# Computed Redesign of a Nanobody Against a Bacterial DUF1653 Protein

The target was a DUF1653 domain-containing protein from bacteria, and the binder was a nanobody. Every structure and every binding outcome described here was computed; none was measured.

Target sequence: MSDLITPGKYMHYKGNVYEVLGTAKHSETEEDLVLYFPAKTPGQLWVRPLAMFLEYIELNGEKTQRFKKIQ

Starting nanobody sequence: QVQLQESGGGVVGPGGSLRLACAFSGRSASEFNAAWFRQTPGEERDFVAAIFRIRDATSYGDFVEGRFTITRDNAKNTVNLQMNFLKPEDTADYYCAASERGTLRRSYAYWGQGTQVTVSS

Predicted structure:
């Protein structure tokens, strides 16, 4: 069963590029988190809720991915 | 215990619209990440759309191309999928699913029985 997210490069809708390493489960809340970092600062690992990474937003009336996989 | 029941499927011409509903019983839809998947015979289920507990954030499969909208209606205890500009390729069984906390596909533990959508010609 494939996941909704795969490791690789993603572009934020404002143009910045990030590397996704994978996902983790928050041990206290059990929510899924994405592990990623800005391409400009390798090694500075960030997390955010996976739902917030996967979301579509509305820009000028059009649904747009907040982070779109580019590789 | 939570049970999910889909409705709203049917036959429609290309370019048409349908609105699917997933009724939650036993527990509130607001307690779950909810999603729609679709399946054609002999294939794995494809992700269509999800609405998450966190901020009601939404996500869609690439093939949706802006044509579908998922919403949560707490008053009716439903999760709905508005499908516009339907194509023959959208013909499938559509399944509602729910997850208590996880967002990954494998986290969806509760499933409905499915509703058929057929886009003819």
């Amino acid at each position: 069963m494939s996941d909704l997210i795969t490791p690789g490069k993603y572009m934020h809708y404002k143009g910045n590029v990030y590397e996704v390493l994978g996902t983790a489960k928050h041990s206290e809340t059990e929510e899924d988190l994405v592990l990623y970092f800005p391409a400009k600062t390798p090694g500075q690992l960030w997390v955010r809720p996976l739902a917030m990474f996967l979301e579509y937003i509305e820009l000028n009336g059009e649904k747009t991915q907040r982070f779109k996989k580019i590789q | 215990q939570v049970q999910l029941q889909e409705s709203g499927g049917g036959v429609v011409g290309p370019g048409g619209s349908l609105r699917l509903a997933c009724a939650f019983s036993g527990r509130s839809a607001s307690e779950f990440n909810a999603a729609w998947f679709r399946q054609t015979p002999g294939e794995e289920r494809d992700f269509v759309a999800a609405i998450f507990r966190i901020r009601d954030a939404t996500s869609y499969g690439d093939f949706v191309e802006g044509r579908f909208t998922i919403t949560r209606d707490n008053a009716k205890n439903t999760v709905n999928l508005q499908m516009n500009f339907l194509k023959p390729e959208d013909t499938a069984d559509y399944y509602c699913a729910a997850s208590e906390r996880g967002t990954l596909r494998r986290s969806y533990a509760y499933w409905g029985q499915g509703t058929q959508v057929t886009v003819s010609s």

## The binding site

Residues are numbered sequentially along each chain, not by an antibody scheme. The target's site combined acidic residues (Asp3, Glu30, Asp32, Glu55) with a nonpolar group (Leu4, Pro49, Leu50, Ala51, Met52, Leu54).

In the starting model, the binder's CDR2 covered part of the nonpolar group. Its Phe52 packed against the target's Ala51, its Ile54 against Pro49 and Met52, and its Ser59 hydrogen-bonded to the backbone of Leu54. The binder's CDR3 reached the acidic side: Arg101 formed a salt bridge with Glu30, Arg106 formed one with Asp3, and Thr103 and Leu104 made backbone hydrogen bonds to Asp32.

## CDR3 and its CDR2 neighbors

Round 1 combined Phe52Leu in CDR2 with Gly102Lys and Arg105Leu in CDR3. Seemingly, this variant's predicted affinity for the target was far lower than the baseline's, so the starting design was kept. Phe52 had packed on the target's Ala51, Gly102 had lain lightly against Asp32, and Arg105 had touched Met1 and hydrogen-bonded to the backbone of Ser2. The variant's model settled on no reliable pose. The smaller Leu52 may have filled the space by Ala51 less well, but the three edits could not be separated.

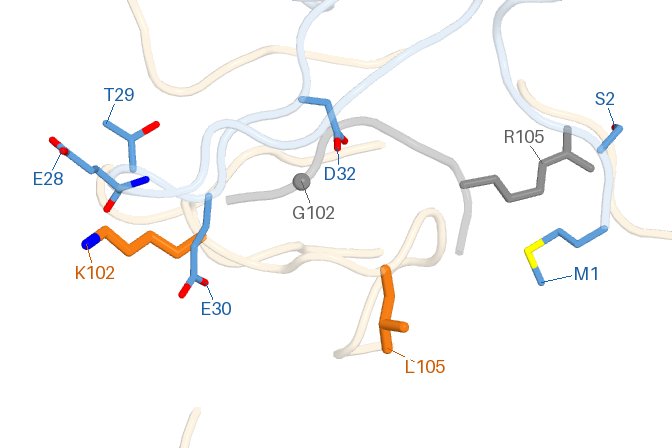
Close-up of Arg105Leu and Gly102Lys, laid onto the earlier design's pose near the target's Met1, Ser2, Glu30 and Asp32, with old side chains gray, new ones orange and target residues blue. The close-ups each come from a single predicted structure, whose polar contacts are dashed; a bond that most other predictions lack is treated as absent in the text.

Round 2 made the CDR3 edit Arg105Leu alone. Modelled with the target, this variant was seemingly a stronger binder than the baseline, and it became the new one. Arg105's contacts with Met1 and Ser2 gave way to packing of Leu105 on the target's Leu4. Elsewhere, the binder's Arg55 lost its salt bridge with Glu55 and its proximity to the like-charged Arg66, while Thr103 exchanged a hydrogen bond to Asp32 for packing. A nonpolar side chain probably suited Leu4 better than a charged one. Round 1's fall therefore needed at least one of its other two edits.

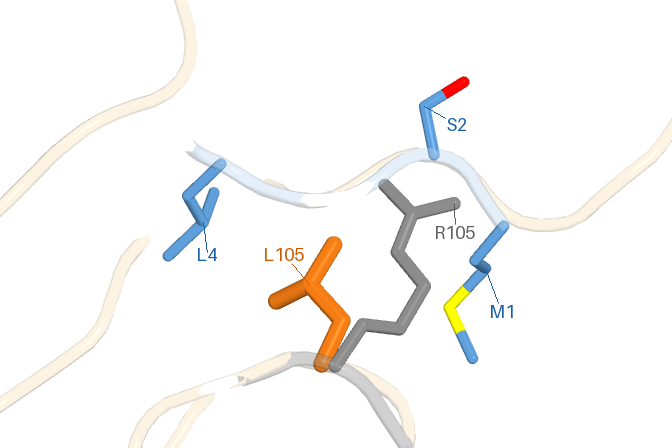
Close-up of Arg105Leu beside the target's Met1, Ser2 and Leu4.

Round 3 combined Thr58Val in CDR2 with Gly102Lys and Thr103Trp in CDR3. Against the target, the combination was predicted to be highly unfavorable, and the baseline stood. Thr58 had shared a backbone hydrogen bond with the target's Tyr56, while Thr103 had made one to Asp32 and packed on Asp32, Leu50 and Ala51. None of this could be traced in the variant, which had no dependable pose. Tryptophan was perhaps too large for the space Thr103 had occupied, though no single edit could be blamed.

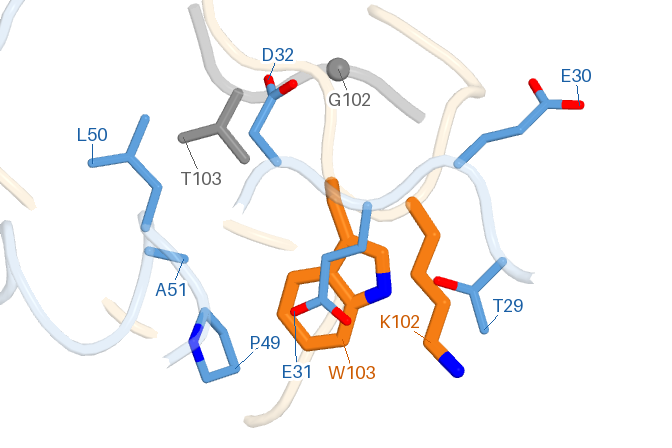
Close-up of Thr103Trp and Gly102Lys, laid onto the earlier design's pose near the target's Glu30, Asp32, Leu50 and Ala51.

Round 4 tested Gly102Glu in CDR3 by itself. The change seemed to hurt predicted binding badly, and it was not carried forward. Gly102 had made only slight contact with the target's Asp32, yet replacing it left the model without a trustworthy pose. A likely reason is that glutamate placed a larger, negatively charged side chain near an aspartate of the same charge.

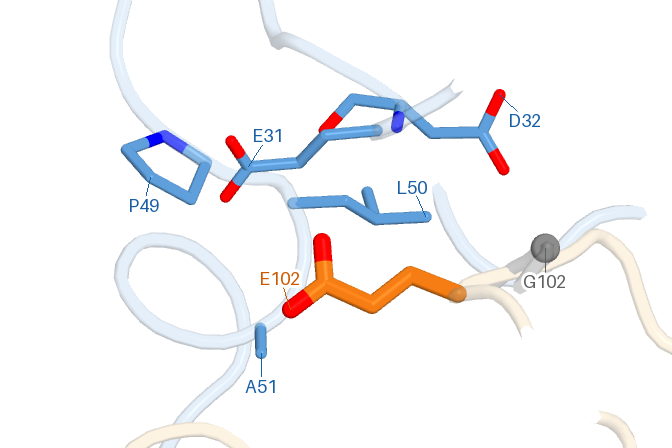
Close-up of Gly102Glu near the target's Asp32, Leu50 and Ala51.

Round 5 made Thr103Val, also in CDR3. With this edit in place, the baseline was expected to be outperformed, and the variant replaced it. Val103 kept the backbone hydrogen bond to the target's Asp32 and the packing on Leu50 and Ala51, losing only the packing on Asp32. The binder's Glu44 gained a hydrogen bond to the backbone of Met1, while Leu104 stopped packing on Asp32. Valine's nonpolar side chain probably matched Leu50 and Ala51 better than threonine's.

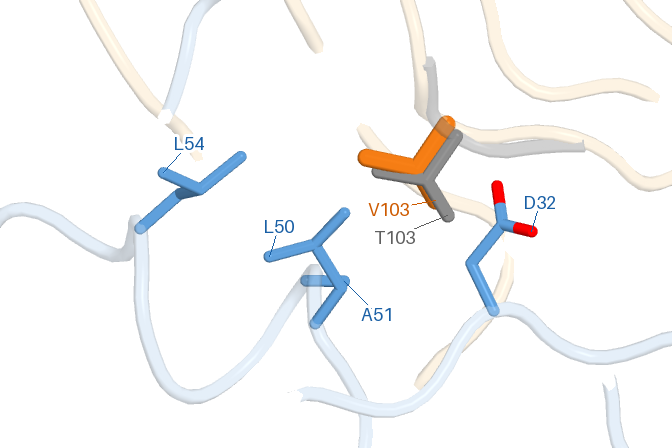
Close-up of Thr103Val near the target's Asp32, Leu50, Ala51 and Leu54.

Round 6 changed three adjacent CDR3 residues: Gly102Arg, Leu104Arg and Leu105Tyr. Seemingly, the variant's predicted affinity was far below the baseline's, which was retained. Leu104 had packed on the target's Leu50 and made a backbone hydrogen bond to Asp32; Leu105 had packed on Met1 and Leu4. The new model gave no reliable placement for any of them. A charged arginine was probably a poor substitute for leucine against Leu50, but the edits' separate effects remained unknown.

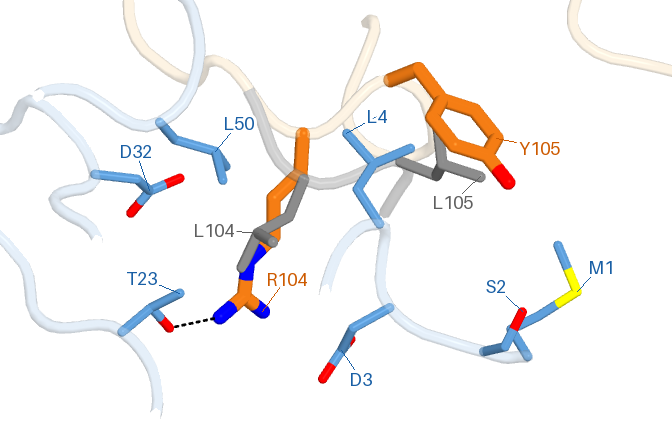
Close-up of Leu104Arg and Leu105Tyr near the target's Met1, Leu4, Asp32 and Leu50.

## CDR2 and CDR3 around Leu54 and Asp32

Round 7 combined Asn33Thr in CDR1, Ile54His in CDR2 and Val103Thr in CDR3. Modelled with the target, the variant was seemingly a much weaker binder, and the baseline did not change. Asn33 had no steady target contact, whereas Ile54 had packed on Pro49 and Met52. Val103Thr alone would simply have restored the previous baseline, so the large fall required at least one of the other edits. Polar histidine in place of Ile54 is a plausible contributor, although it was not isolated.

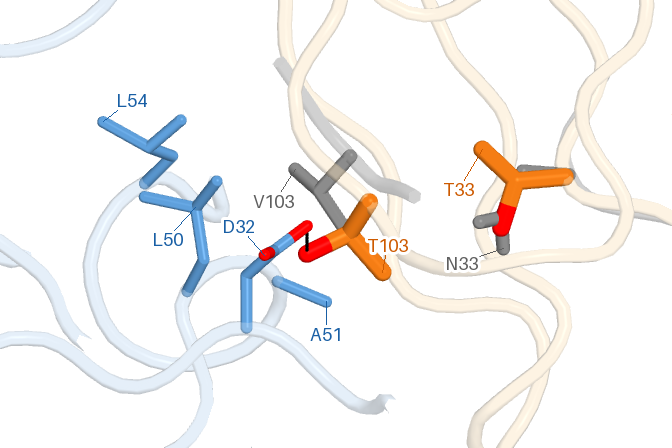
Close-up of Val103Thr and Asn33Thr near the target's Asp32, Leu50, Ala51 and Leu54.

Round 8 made Gly102Ser in CDR3. Against the target, it was predicted to have about no effect, and it was not adopted. Ser102 gained a hydrogen bond to Asp32, the binder's Phe52 reached Leu54, and Val103 packed on Asp32. In exchange, Leu104 lost both its backbone hydrogen bond to Asp32 and its packing on Leu50. These gains and losses may have offset each other.

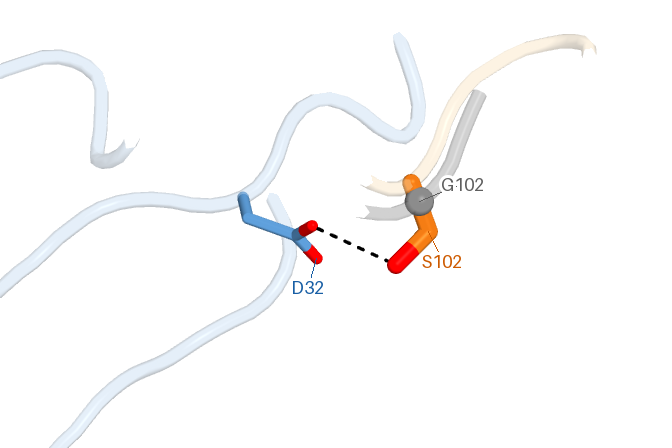
Close-up of Gly102Ser beside the target's Asp32.

Round 9 made Ser59Leu in CDR2. The change seemed to do little to predicted binding, and the baseline remained in place. Ser59 had hydrogen-bonded to the backbone of the target's Leu54 and packed on that residue. Leu59 gave up the hydrogen bond but packed on Leu4, Leu54 and Tyr56, while the binder's Val103 and Leu104 also packed on Asp32. Wider nonpolar contact probably compensated for the lost polar one.

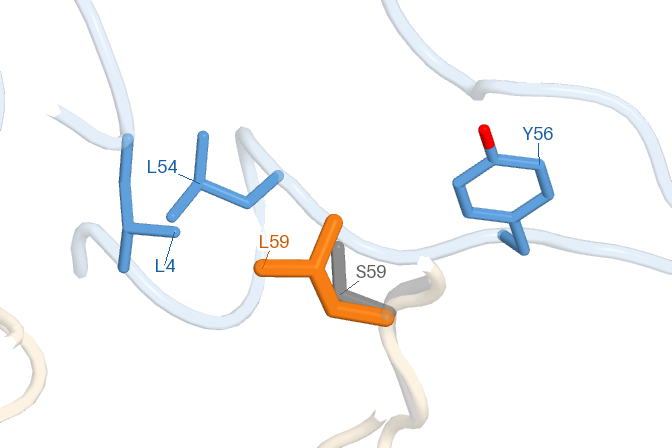
Close-up of Ser59Leu near the target's Leu4, Leu54 and Tyr56.

Round 10 combined Ser59Gly in CDR2 with Val103Thr and Leu104Ile in CDR3. If this combination went ahead, the baseline was expected to be much the better binder, so it was kept. The model no longer gave a dependable account of Ser59's contacts with Leu54 or Leu104's with Asp32 and Leu50. As Val103Thr alone would have restored an earlier baseline, Ser59Gly, Leu104Ile or an interaction among the edits had to be involved. Glycine's lack of a side chain to cover Leu54 may have contributed.

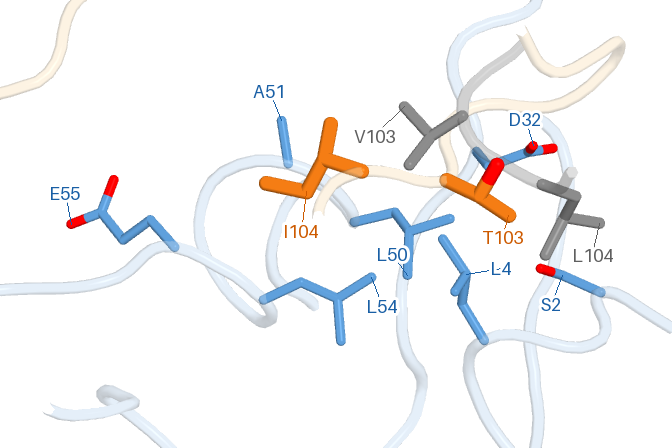
Close-up of Val103Thr and Leu104Ile near the target's Leu4, Asp32, Leu50 and Ala51.

Round 11 combined Arg55Tyr and Ser59Gly in CDR2 with Leu105Arg in CDR3. Seemingly, its predicted affinity for the target was far lower than the baseline's, and none of the edits was retained. Arg55 had no steady target contact in this baseline, but Ser59 had held Leu54, and Leu105 had packed on Met1 and Leu4. No reliable pose showed what replaced those contacts. Returning a charge to position 105 probably suited nonpolar Met1 and Leu4 less well, though the edits were not tested apart in this background.

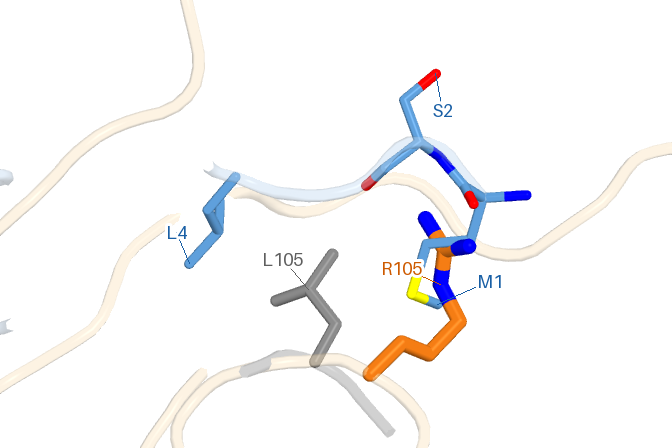
Close-up of Leu105Arg, laid onto the earlier design's pose near the target's Met1, Ser2 and Leu4.

## The CDR3 loop along Asp3 and Asp32

Round 12 combined Ser59Leu in CDR2 with Gly102Ser and Leu104Phe in CDR3. Modelled with the target, the variant was seemingly a stronger binder, and all three edits entered the new baseline. Leu59 packed on Leu4, Leu54 and Tyr56, and Ser102 hydrogen-bonded to Asp32. Phe104 lost Leu104's backbone hydrogen bond to Asp32 but packed on Asp3, Thr23, Asp32 and Leu50. The binder's Leu105 and Arg106 gained backbone hydrogen bonds to Asp3, while framework contacts with Met1 and Leu4 were lost. Phenylalanine's larger nonpolar surface probably helped, but Leu104Phe was never tested alone, and the benefit may have depended on the combination.

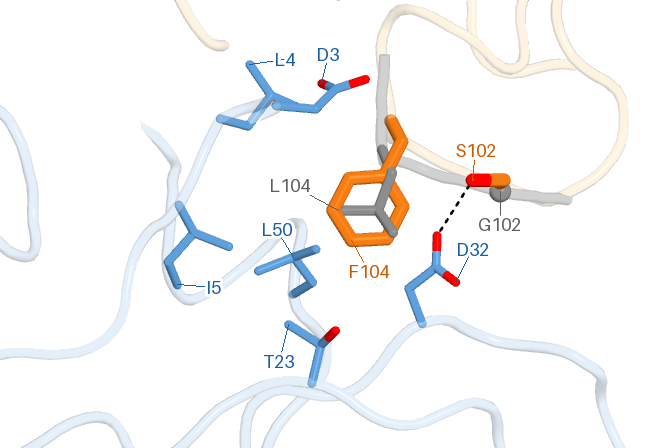
Close-up of Leu104Phe and Gly102Ser near the target's Asp3, Thr23, Asp32 and Leu50.

Round 13 made Ser102Tyr in CDR3. Against the target, this edit was predicted to be highly unfavorable, and Ser102 was kept. Serine had hydrogen-bonded to Asp32; with tyrosine, the model found no reliable pose. The much larger side chain was probably too bulky for this position.

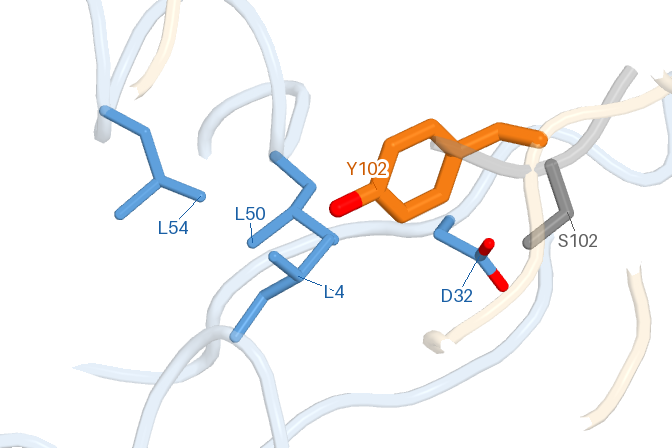
Close-up of Ser102Tyr near the target's Leu4, Asp32, Leu50 and Leu54.

Round 14 combined Ser28Thr in CDR1, Thr58Ile in CDR2 and Arg101Lys in CDR3. Together, the changes seemed to make little difference to predicted binding, and the baseline was left as it was. Position 28 had no steady target contact before or after. Ile58 kept the backbone hydrogen bond with Tyr56, while Lys101 packed on Glu30 and formed a salt bridge with it, where Arg101 had only grazed Thr29 and Glu30. That apparent gain brought no clear predicted advantage, and the contacts did not explain why.

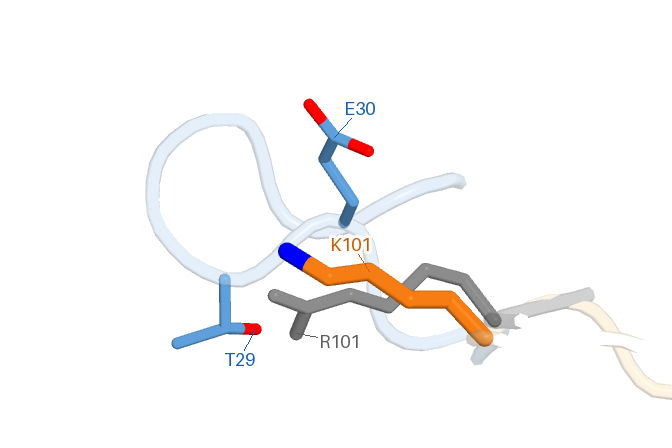
Close-up of Arg101Lys near the target's Thr29 and Glu30.

Round 15 made Arg101Lys alone. If it went ahead, the baseline was expected to be roughly matched, and the edit was not adopted. Lys101 touched Thr29 and Glu30 as lightly as Arg101 had, without the salt bridge seen in round 14. The binder's Ala57 also lost its packing on Ala51. Both side chains are positively charged, which probably made them similar neighbors for Glu30.

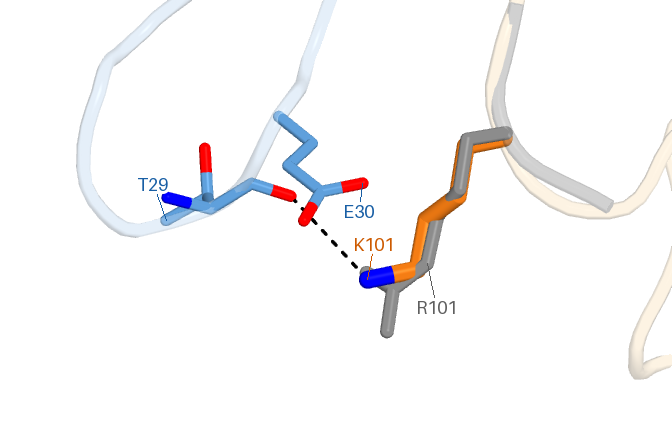
Close-up of Arg101Lys alone, near the target's Thr29 and Glu30.

Round 16 combined Phe52Tyr in CDR2 with Phe104Tyr and Leu105Arg in CDR3. Seemingly, the variant's predicted affinity was far lower than the baseline's, which was kept. Phe52 had packed on Ala51, Phe104 on Asp3, Thr23, Asp32 and Leu50, and Leu105 on Asp3 and Leu4. The variant had no dependable pose. All three edits added polarity or charge where nonpolar side chains had packed, a likely but unseparated cause.

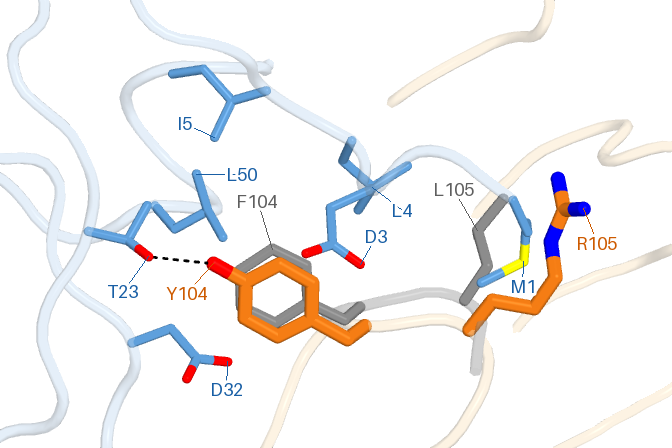
Close-up of Phe104Tyr and Leu105Arg near the target's Asp3, Leu4, Asp32 and Leu50.

Round 17 made Ala29Ser in CDR1. Modelled with the target, the variant was seemingly little different as a binder, and Ala29 was retained. Neither residue had steady target contact. Elsewhere, the binder's Arg53 gained a salt bridge with Glu31, while Ala57 lost its packing on Ala51. The edit's distance from the target probably limited its effect.

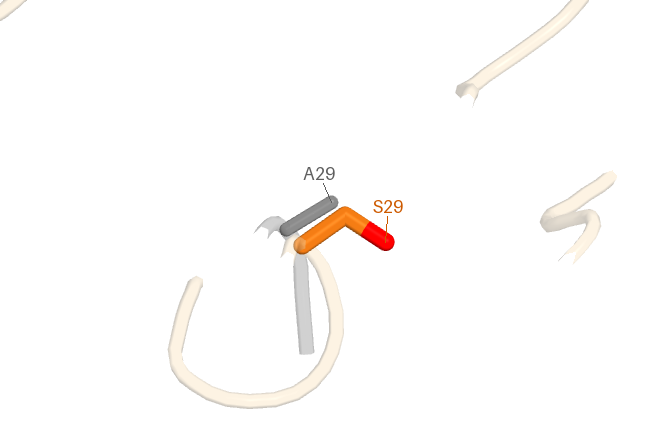
Close-up of Ala29Ser, with no target residue close enough to be drawn.

## The final design

The best design was the round 12 variant, predicted to bind far better than the start. It carried Ser59Leu, Gly102Ser, Thr103Val, Leu104Phe and Arg105Leu.

Final nanobody sequence: QVQLQESGGGVVGPGGSLRLACAFSGRSASEFNAAWFRQTPGEERDFVAAIFRIRDATLYGDFVEGRFTITRDNAKNTVNLQMNFLKPEDTADYYCAASERSVFLRSYAYWGQGTQVTVSS

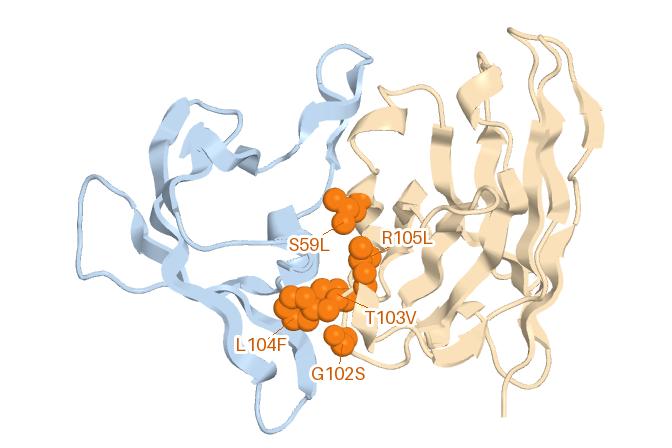
The whole final complex, with the target pale blue, the binder pale orange and the side chains that differ from the start shown as orange spheres.

## What this target wants from a binder

The predictions favored a nonpolar CDR3 surface held in place by polar contacts with Asp3 and Asp32. At position 105, leucine outperformed arginine in a direct comparison. At 103, valine outperformed threonine, while tryptophan appeared only in a failed combination. Phenylalanine at 104 belonged to the best design, but its own contribution was not isolated; arginine, isoleucine and tyrosine there all occurred in combinations that fell sharply.

Position 102 favored a small residue. Glycine and serine were predicted to be similar, whereas glutamate and tyrosine each failed alone. Lysine and arginine failed only alongside other edits, so the case against them was less certain.

In CDR2, the predictions favored keeping Phe52 on Ala51 and Ile54 on Pro49 and Met52, although their replacements were tested only in combinations. Position 59 accepted serine or leucine, while glycine appeared in two failed combinations. The backbone hydrogen bond between position 58 and Tyr56 survived a change to isoleucine.

Arg106, never edited, kept its salt bridge with Asp3 and was sensible to preserve. Arginine and lysine were nearly interchangeable at 101. Overall, the predictions advised against bulk at 102 and, more tentatively, against charge at 104 and 105.